# Side-chain replacements in an antibody Fv against a bacterial cytoplasmic protein

Target, a bacterial cytoplasmic protein: MIVGVARAELSLPGARGLKDKRRLVKSLVERAQHRFRVSAAEIDHHDTWRRAAVGFACVSTSTRHAHEILSEIAGFVERQDEIVLMDFQVEIR

Starting Fv, with its heavy (HC) and light (LC) chains each numbered sequentially: VH: EVKLEESGGGLVQPGGSMKLSCVASGIKFNNYFMSWVRQSPEKGLEWVAEIKPKFLSYATHYAASVKGRFTISRDDSKSSVYLQMNNLRPEDTGIYYCTTMNFTIRILQYWGQGTSLTVSS VL: DIVLTQSPASLAVSLGQRATISCRASESLKEKKLSLLNWFQQRPGQPPKLLIYAASNLQSGVPARFSGSGSGTDFSLNIHPMEEDDTAMYFCQQSKDDDITFGGGTKLEIK

All structures and binding changes described here are computed predictions, not laboratory measurements.

## HC CDR3

HC Asn102Thr is predicted to tighten the binder's hold on the target. Asn102 hydrogen-bonds to the backbone of Met86, in a target strand, whereas threonine only grazes that residue. The contacts do not explain the gain, although the shorter, β-branched side chain may favor a suitable loop conformation. This variant becomes the parent.

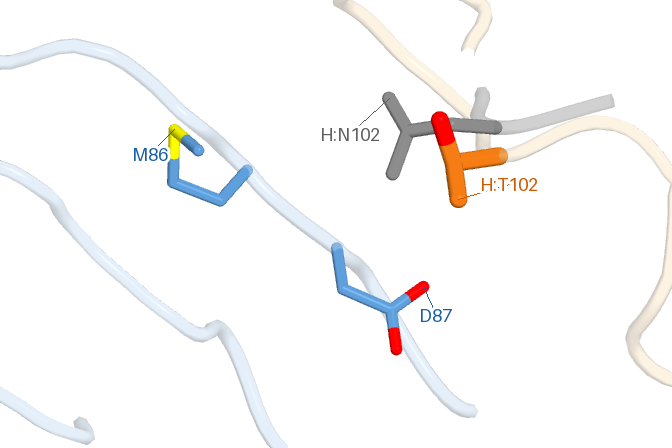
HC Asn102Thr near target Met86 and Asp87, with the old side chain in gray, the new one in orange and target residues in blue. The close-ups each come from a single predicted structure, whose polar contacts are dashed; the text goes by what most predictions agree on, which may be fewer bonds.

HC Phe103Arg weakens predicted binding. Phenylalanine lies against target Ala74, Glu78, Leu85 and Phe88, bridging helix and strand. Arginine forms a salt bridge with Glu78 but leaves the other residues, and HC Thr104 loses its own contact with Glu78. The ion pair apparently cannot replace a ring resting on this largely nonpolar surface.

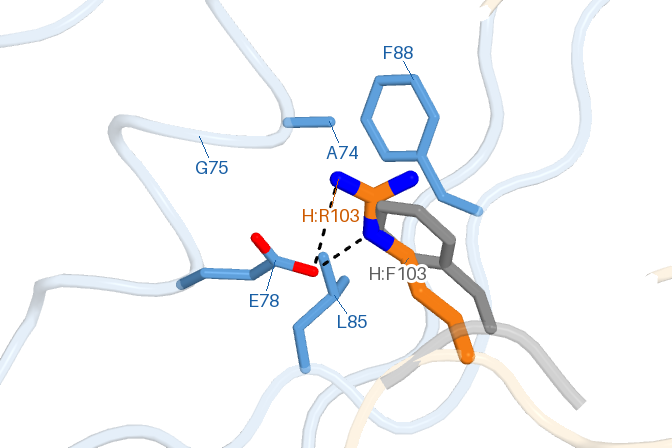
HC Phe103Arg with target Ala74, Gly75, Glu78, Leu85 and Phe88.

With HC Thr104Tyr, modelled binding comes out weaker than for the parent. Threonine contacts target Glu78 and Leu85 and hydrogen-bonds to the Leu85 backbone. Tyrosine keeps only the Glu78 contact, suggesting that its bulky ring prevents a close approach to the strand.

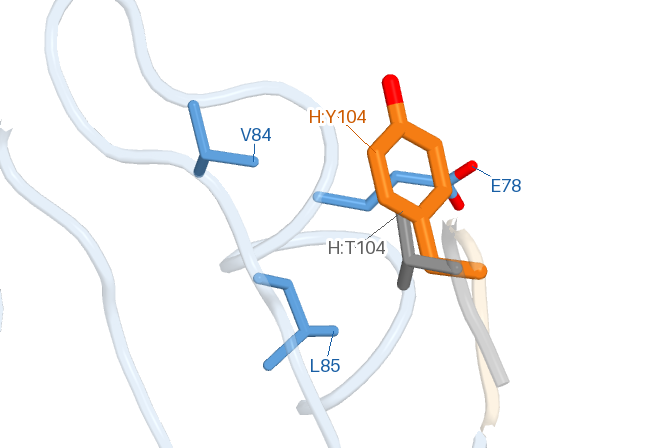
HC Thr104Tyr with target Glu78, Val84 and Leu85.

## HC CDR1 and CDR2

For HC Leu56Lys, predicted binding deteriorates. Leucine, in CDR2, only brushes Ser71 on the target helix, while lysine hydrogen-bonds to it. An exposed bond of this kind competes with water and may not repay the cost of ordering a long, flexible side chain.

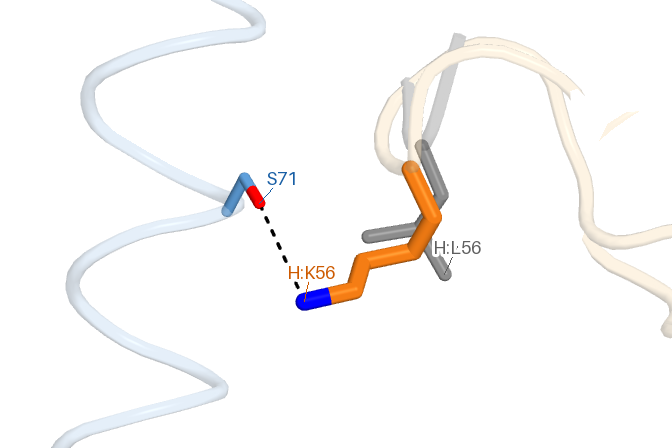
HC Leu56Lys beside target Ser71.

Following HC Asn31Leu + Phe55Tyr, the modelled complex is far less stable. In the parent, Asn31 of CDR1 rests on target Gln89 and Val90 and hydrogen-bonds to the Val90 backbone. Phe55 of CDR2 sits against target His67, Ser71, Phe88 and Val90. Neither new residue keeps a consistent contact, the binder shifts, and HC Phe103 leaves target Ala74. Leucine lacks the hydrogen-bonding amide, and tyrosine brings a hydroxyl to a partly nonpolar site, so either could be responsible.

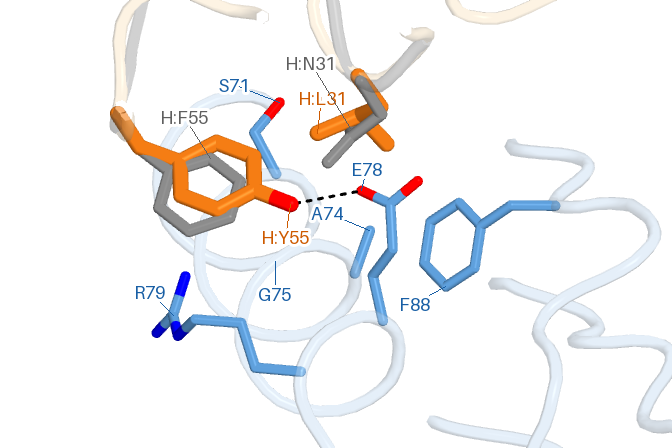
HC Asn31Leu + Phe55Tyr, with the old binder laid onto the new pose, near target Ser71, Ala74, Glu78, Arg79 and Phe88.

HC Asn31Lys loosens the predicted hold on the target. Lysine retains the contacts with target Gln89 and Val90 and adds a salt bridge to Glu91, but loses the hydrogen bond to the Val90 backbone. Elsewhere, HC Phe103 gains a backbone hydrogen bond with target Asp87, and LC Leu34 reaches target Met86. A decline despite these additions suggests that asparagine's bond to the strand is particularly valuable.

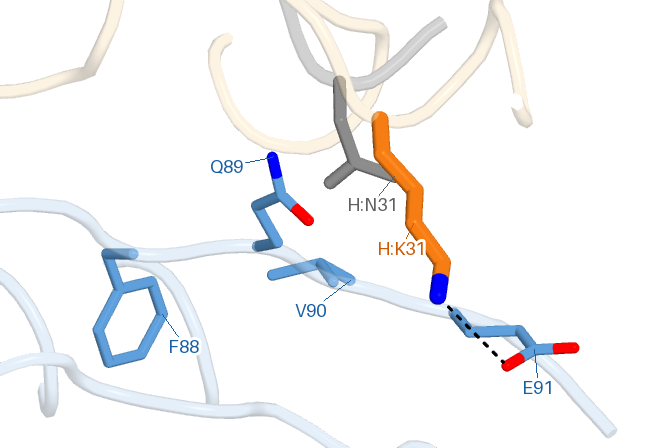
HC Asn31Lys with target Phe88, Gln89, Val90 and Glu91.

HC Leu56Tyr greatly weakens computed binding. A marginal contact with target Ser71 gives way to an equally marginal one with Ala74. HC Phe55 gains target Leu70, but HC Lys54 leaves target His67 and LC Lys32 leaves target Val84. Losses in both chains suggest that the larger ring disturbs how the Fv is seated.

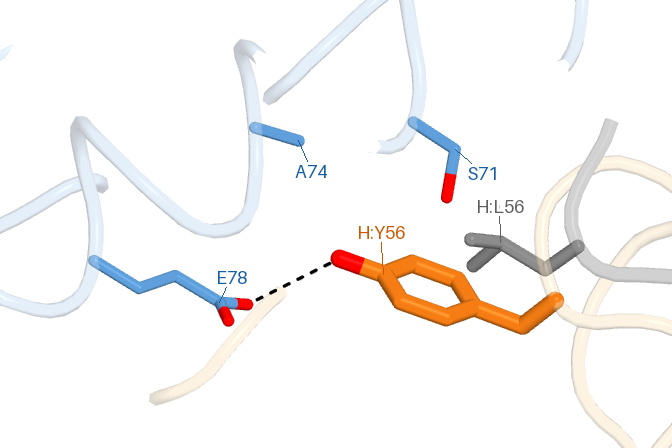
HC Leu56Tyr with target Ser71, Ala74 and Glu78.

With HC Asn31Leu + Phe55Gln, predicted binding is far weaker than for the parent, and no reliable binding arrangement emerges. The pair removes both the amide that bonds to target Val90 and the ring that lies against target His67 and Phe88. Flexible, polar glutamine is probably a poor substitute for that ring, but its effect cannot be separated from that of the leucine.

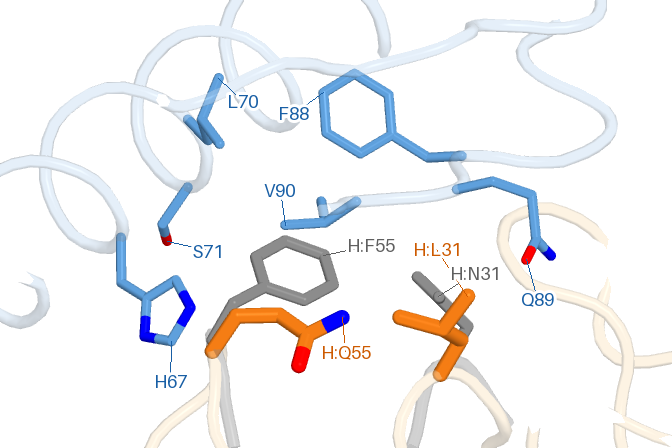
HC Asn31Leu + Phe55Gln, laid onto the parent's pose, with target His67, Ser71, Phe88, Gln89 and Val90.

## HC contacts along the target strand

For HC Phe103His + Thr104Glu, predicted binding improves. Histidine gives up phenylalanine's contacts with target Ala74, Glu78 and Leu85, lying instead against Asp87 and Phe88 and hydrogen-bonding to the Phe88 backbone. Glutamate preserves threonine's contacts, including the bond to the Leu85 backbone, and extends to target Val84. HC Phe55 also gains target Leu70. Closer engagement of the strand may account for the result, though neither replacement can be credited alone. Both are carried into the new parent.

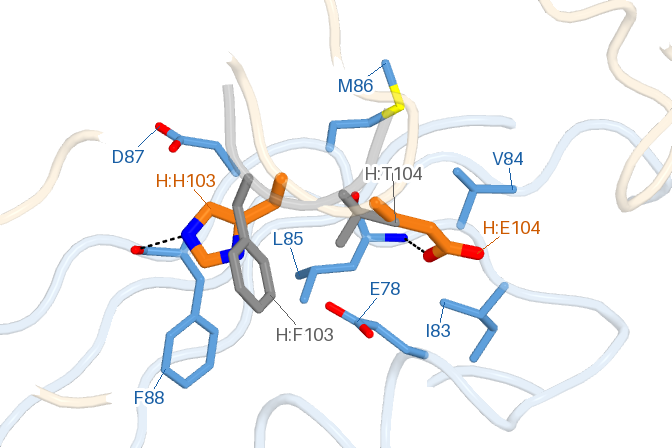
HC Phe103His + Thr104Glu with target Glu78, Val84, Leu85, Asp87 and Phe88.

Following HC Asn31Tyr, the modelled complex is far less stable and has no dependable pose. Asparagine fits against target Gln89 and Val90 while bonding to the backbone, and a large ring probably cannot reproduce that geometry. With Phe55 unchanged, this variant shows that a replacement at HC position 31 alone can disrupt the predicted interface.

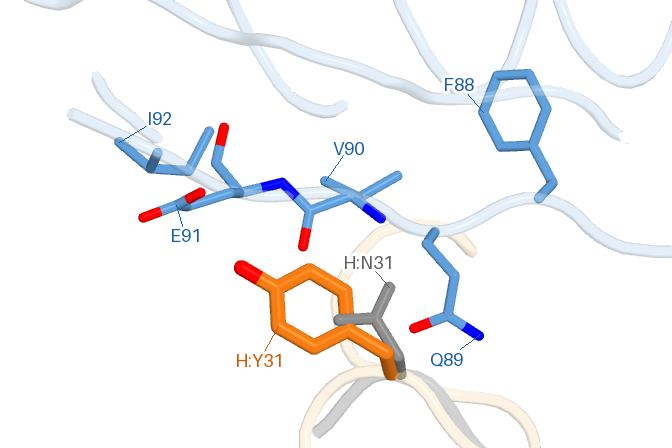
HC Asn31Tyr, laid onto the parent's pose, with target Gln89, Val90 and Glu91.

HC Glu104Ser + Ile105Leu loosens the computed hold on the target. Serine keeps the contacts with target Glu78 and Leu85, including the backbone hydrogen bond, but does not reach Val84. Leucine rests on target Met86 as isoleucine does, and HC Phe55 loses target Leu70. Reduced coverage of nonpolar surface is a plausible cause, although the altered branching at position 105 may also contribute.

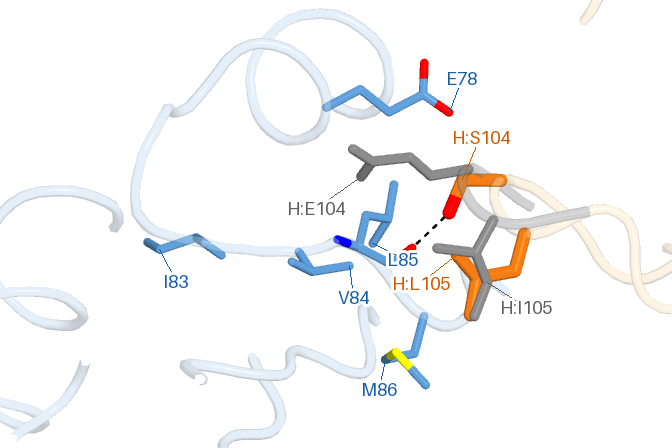
HC Glu104Ser + Ile105Leu with target Glu78, Val84, Leu85 and Met86.

## LC CDR1 and the HC loops facing the helix

LC Leu34Phe weakens predicted binding. Both side chains lie against target Pro13, in a loop, and Val84, on the strand, so the larger ring finds no new partner. Meanwhile, HC His103 trades its packing against target Phe88 for Glu78. The extra bulk may be transmitted across the interface as a small, unfavorable adjustment.

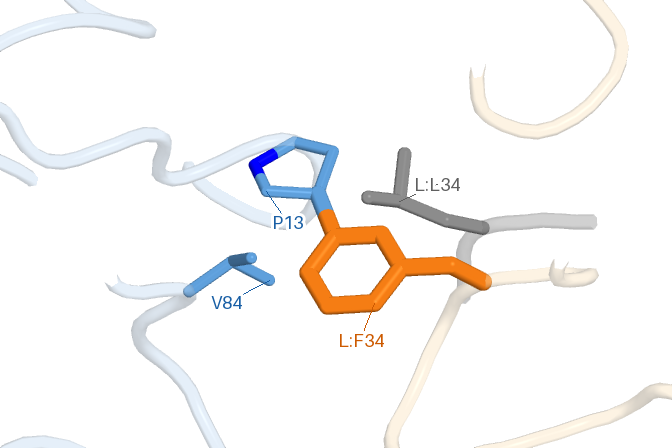
LC Leu34Phe with target Pro13 and Val84.

With HC Phe55Glu + LC Leu34Gly, modelled binding is far weaker than for the parent, and the binder has no well-defined placement. Glutamate puts a charge where phenylalanine meets target Leu70, Phe88 and Val90, while glycine removes the side chain covering target Pro13 and Val84. Losing hydrophobic contacts in both chains is the likely cause, with the share of each unresolved.

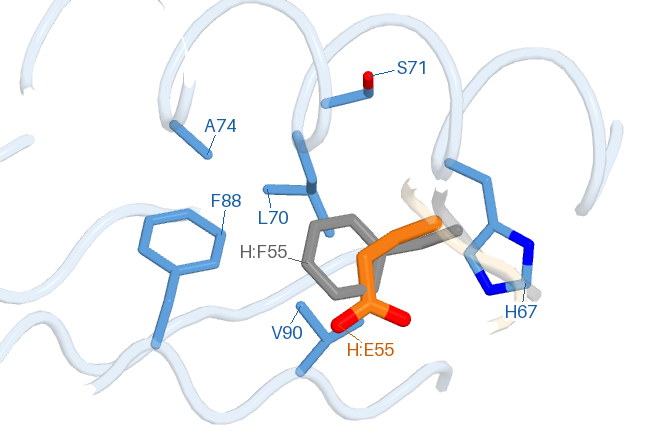
HC Phe55Glu, laid onto the parent's pose, with target His67, Leu70, Ser71, Phe88 and Val90.

For HC Leu56Tyr, now in the parent carrying His103 and Glu104, predicted binding deteriorates. Leucine here sits firmly against target Ser71. Tyrosine exchanges that contact for a hydrogen bond to target Glu78, and LC framework residue Tyr53 gains contact with target Met86. The penalty is smaller than in the earlier background, but these additions apparently do not make up for the loss of leucine.

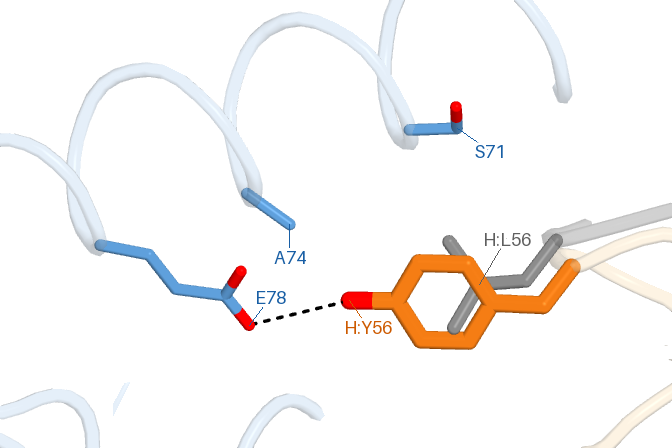
HC Leu56Tyr with target Ser71, Ala74 and Glu78.

Following HC Leu56Asp, the computed complex is less stable. Aspartate replaces leucine's packing against target Ser71 with a hydrogen bond, and neighboring HC Phe55 loses target Leu70. Since either charge is unfavorable at position 56, a nonpolar side chain of moderate size seems to matter more than a bond to the serine.

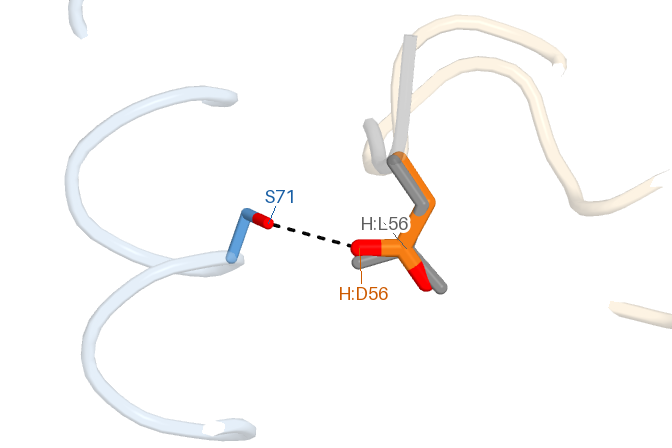
HC Leu56Asp beside target Ser71.

HC Phe55Asp + Glu104Tyr greatly loosens the predicted hold on the target and leaves the pose uncertain. Short, charged aspartate is poorly suited to the surface around target Leu70, Phe88 and Val90 that phenylalanine covers. Tyrosine replaces a residue in contact with target Glu78, Val84 and Leu85, and was already unfavorable on its own in an earlier parent. Both replacements may therefore contribute.

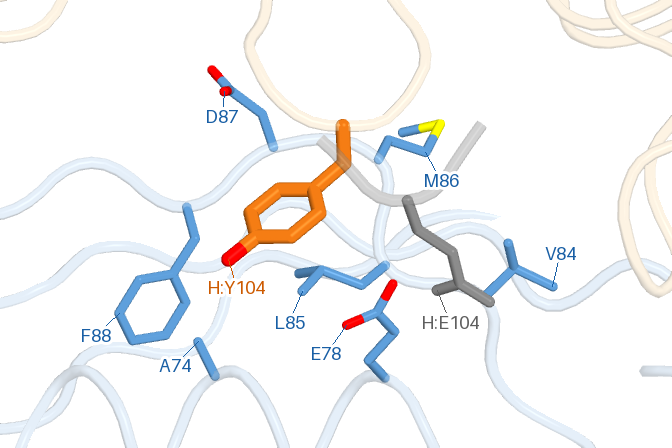
HC Glu104Tyr with target Glu78, Val84, Leu85 and Met86.

## Around target Glu78

LC Glu31Tyr, in CDR1, strengthens predicted binding. Glutamate has no persistent target contact, and tyrosine only skims Glu78 near the end of the helix. So light a contact explains little. Removing a negative charge near target Glu78 may instead relieve electrostatic repulsion. This variant becomes the parent.

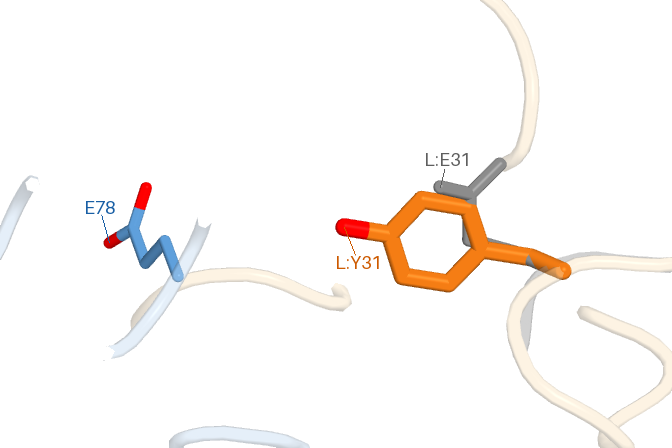
LC Glu31Tyr near target Glu78.

With HC His103Tyr, modelled binding comes out about equal to that of the parent. In this background, histidine hydrogen-bonds to target Glu78 and lies against Glu78 and Leu85. Tyrosine keeps Leu85 but turns toward target Asp87 and Phe88, bonding to the Phe88 backbone. The helix-facing and strand-facing arrangements appear to be of similar value, and the parent retains histidine.

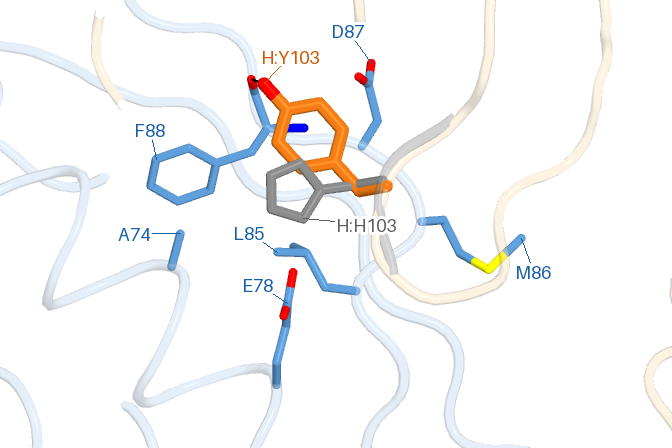
HC His103Tyr with target Glu78, Leu85, Asp87 and Phe88.

## The resulting interface

The best design carries HC Asn102Thr + Phe103His + Thr104Glu and LC Glu31Tyr. It is predicted to bind far better than the starting Fv, and its interface is modelled with confidence.

Its sequence is: VH: EVKLEESGGGLVQPGGSMKLSCVASGIKFNNYFMSWVRQSPEKGLEWVAEIKPKFLSYATHYAASVKGRFTISRDDSKSSVYLQMNNLRPEDTGIYYCTTMTHEIRILQYWGQGTSLTVSS VL: DIVLTQSPASLAVSLGQRATISCRASESLKYKKLSLLNWFQQRPGQPPKLLIYAASNLQSGVPARFSGSGSGTDFSLNIHPMEEDDTAMYFCQQSKDDDITFGGGTKLEIK

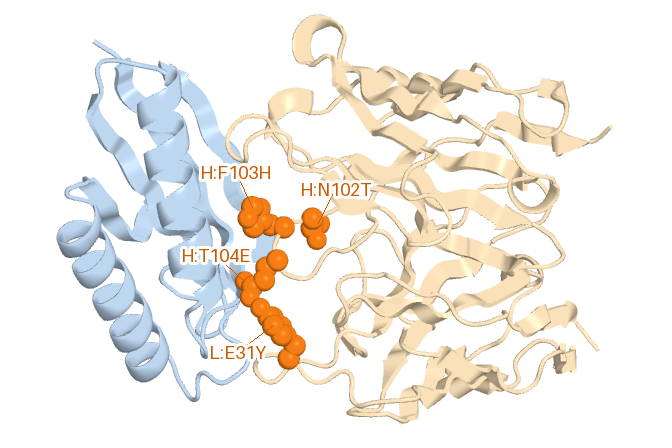
The whole final complex, with the target in pale blue, the binder in pale orange and the side chains that differ from the start as orange spheres.

The predictions favor a binder that covers the nonpolar surface between the target's helix and strand while hydrogen-bonding to its backbone. At one end, they favor the compact amide of HC Asn31 at target Val90, and HC Phe55 against target His67, Leu70, Ser71, Phe88 and Val90. Every variant replacing Phe55 fares far worse, although each also carries another replacement. Beside it, HC Leu56 is preferred to charged or aromatic residues.

In HC CDR3, the predictions favor threonine over asparagine at 102 and a ring at 103, where histidine and tyrosine perform similarly. Position 104 appears to need a residue that permits the bond to the target Leu85 backbone, with glutamate also reaching Val84. HC Ile105 supplies aliphatic contact with target Val84 and Met86.

In LC CDR1, leucine suits target Pro13 and Val84 better than phenylalanine at position 34, and tyrosine is preferred to glutamate at 31. LC Lys32 bonds to the backbone of target Glu78, Gln80 and Ile83, while LC Lys33 and HC Lys54 rest on target Pro13 and His67, respectively. These lysines are never varied, so their importance is untested.

The predictions disfavor added bulk at HC 31, 56 and 104 and at LC 34. They also disfavor giving up nonpolar packing or the bond to the Val90 backbone in exchange for a salt bridge or a hydrogen bond to a target side chain.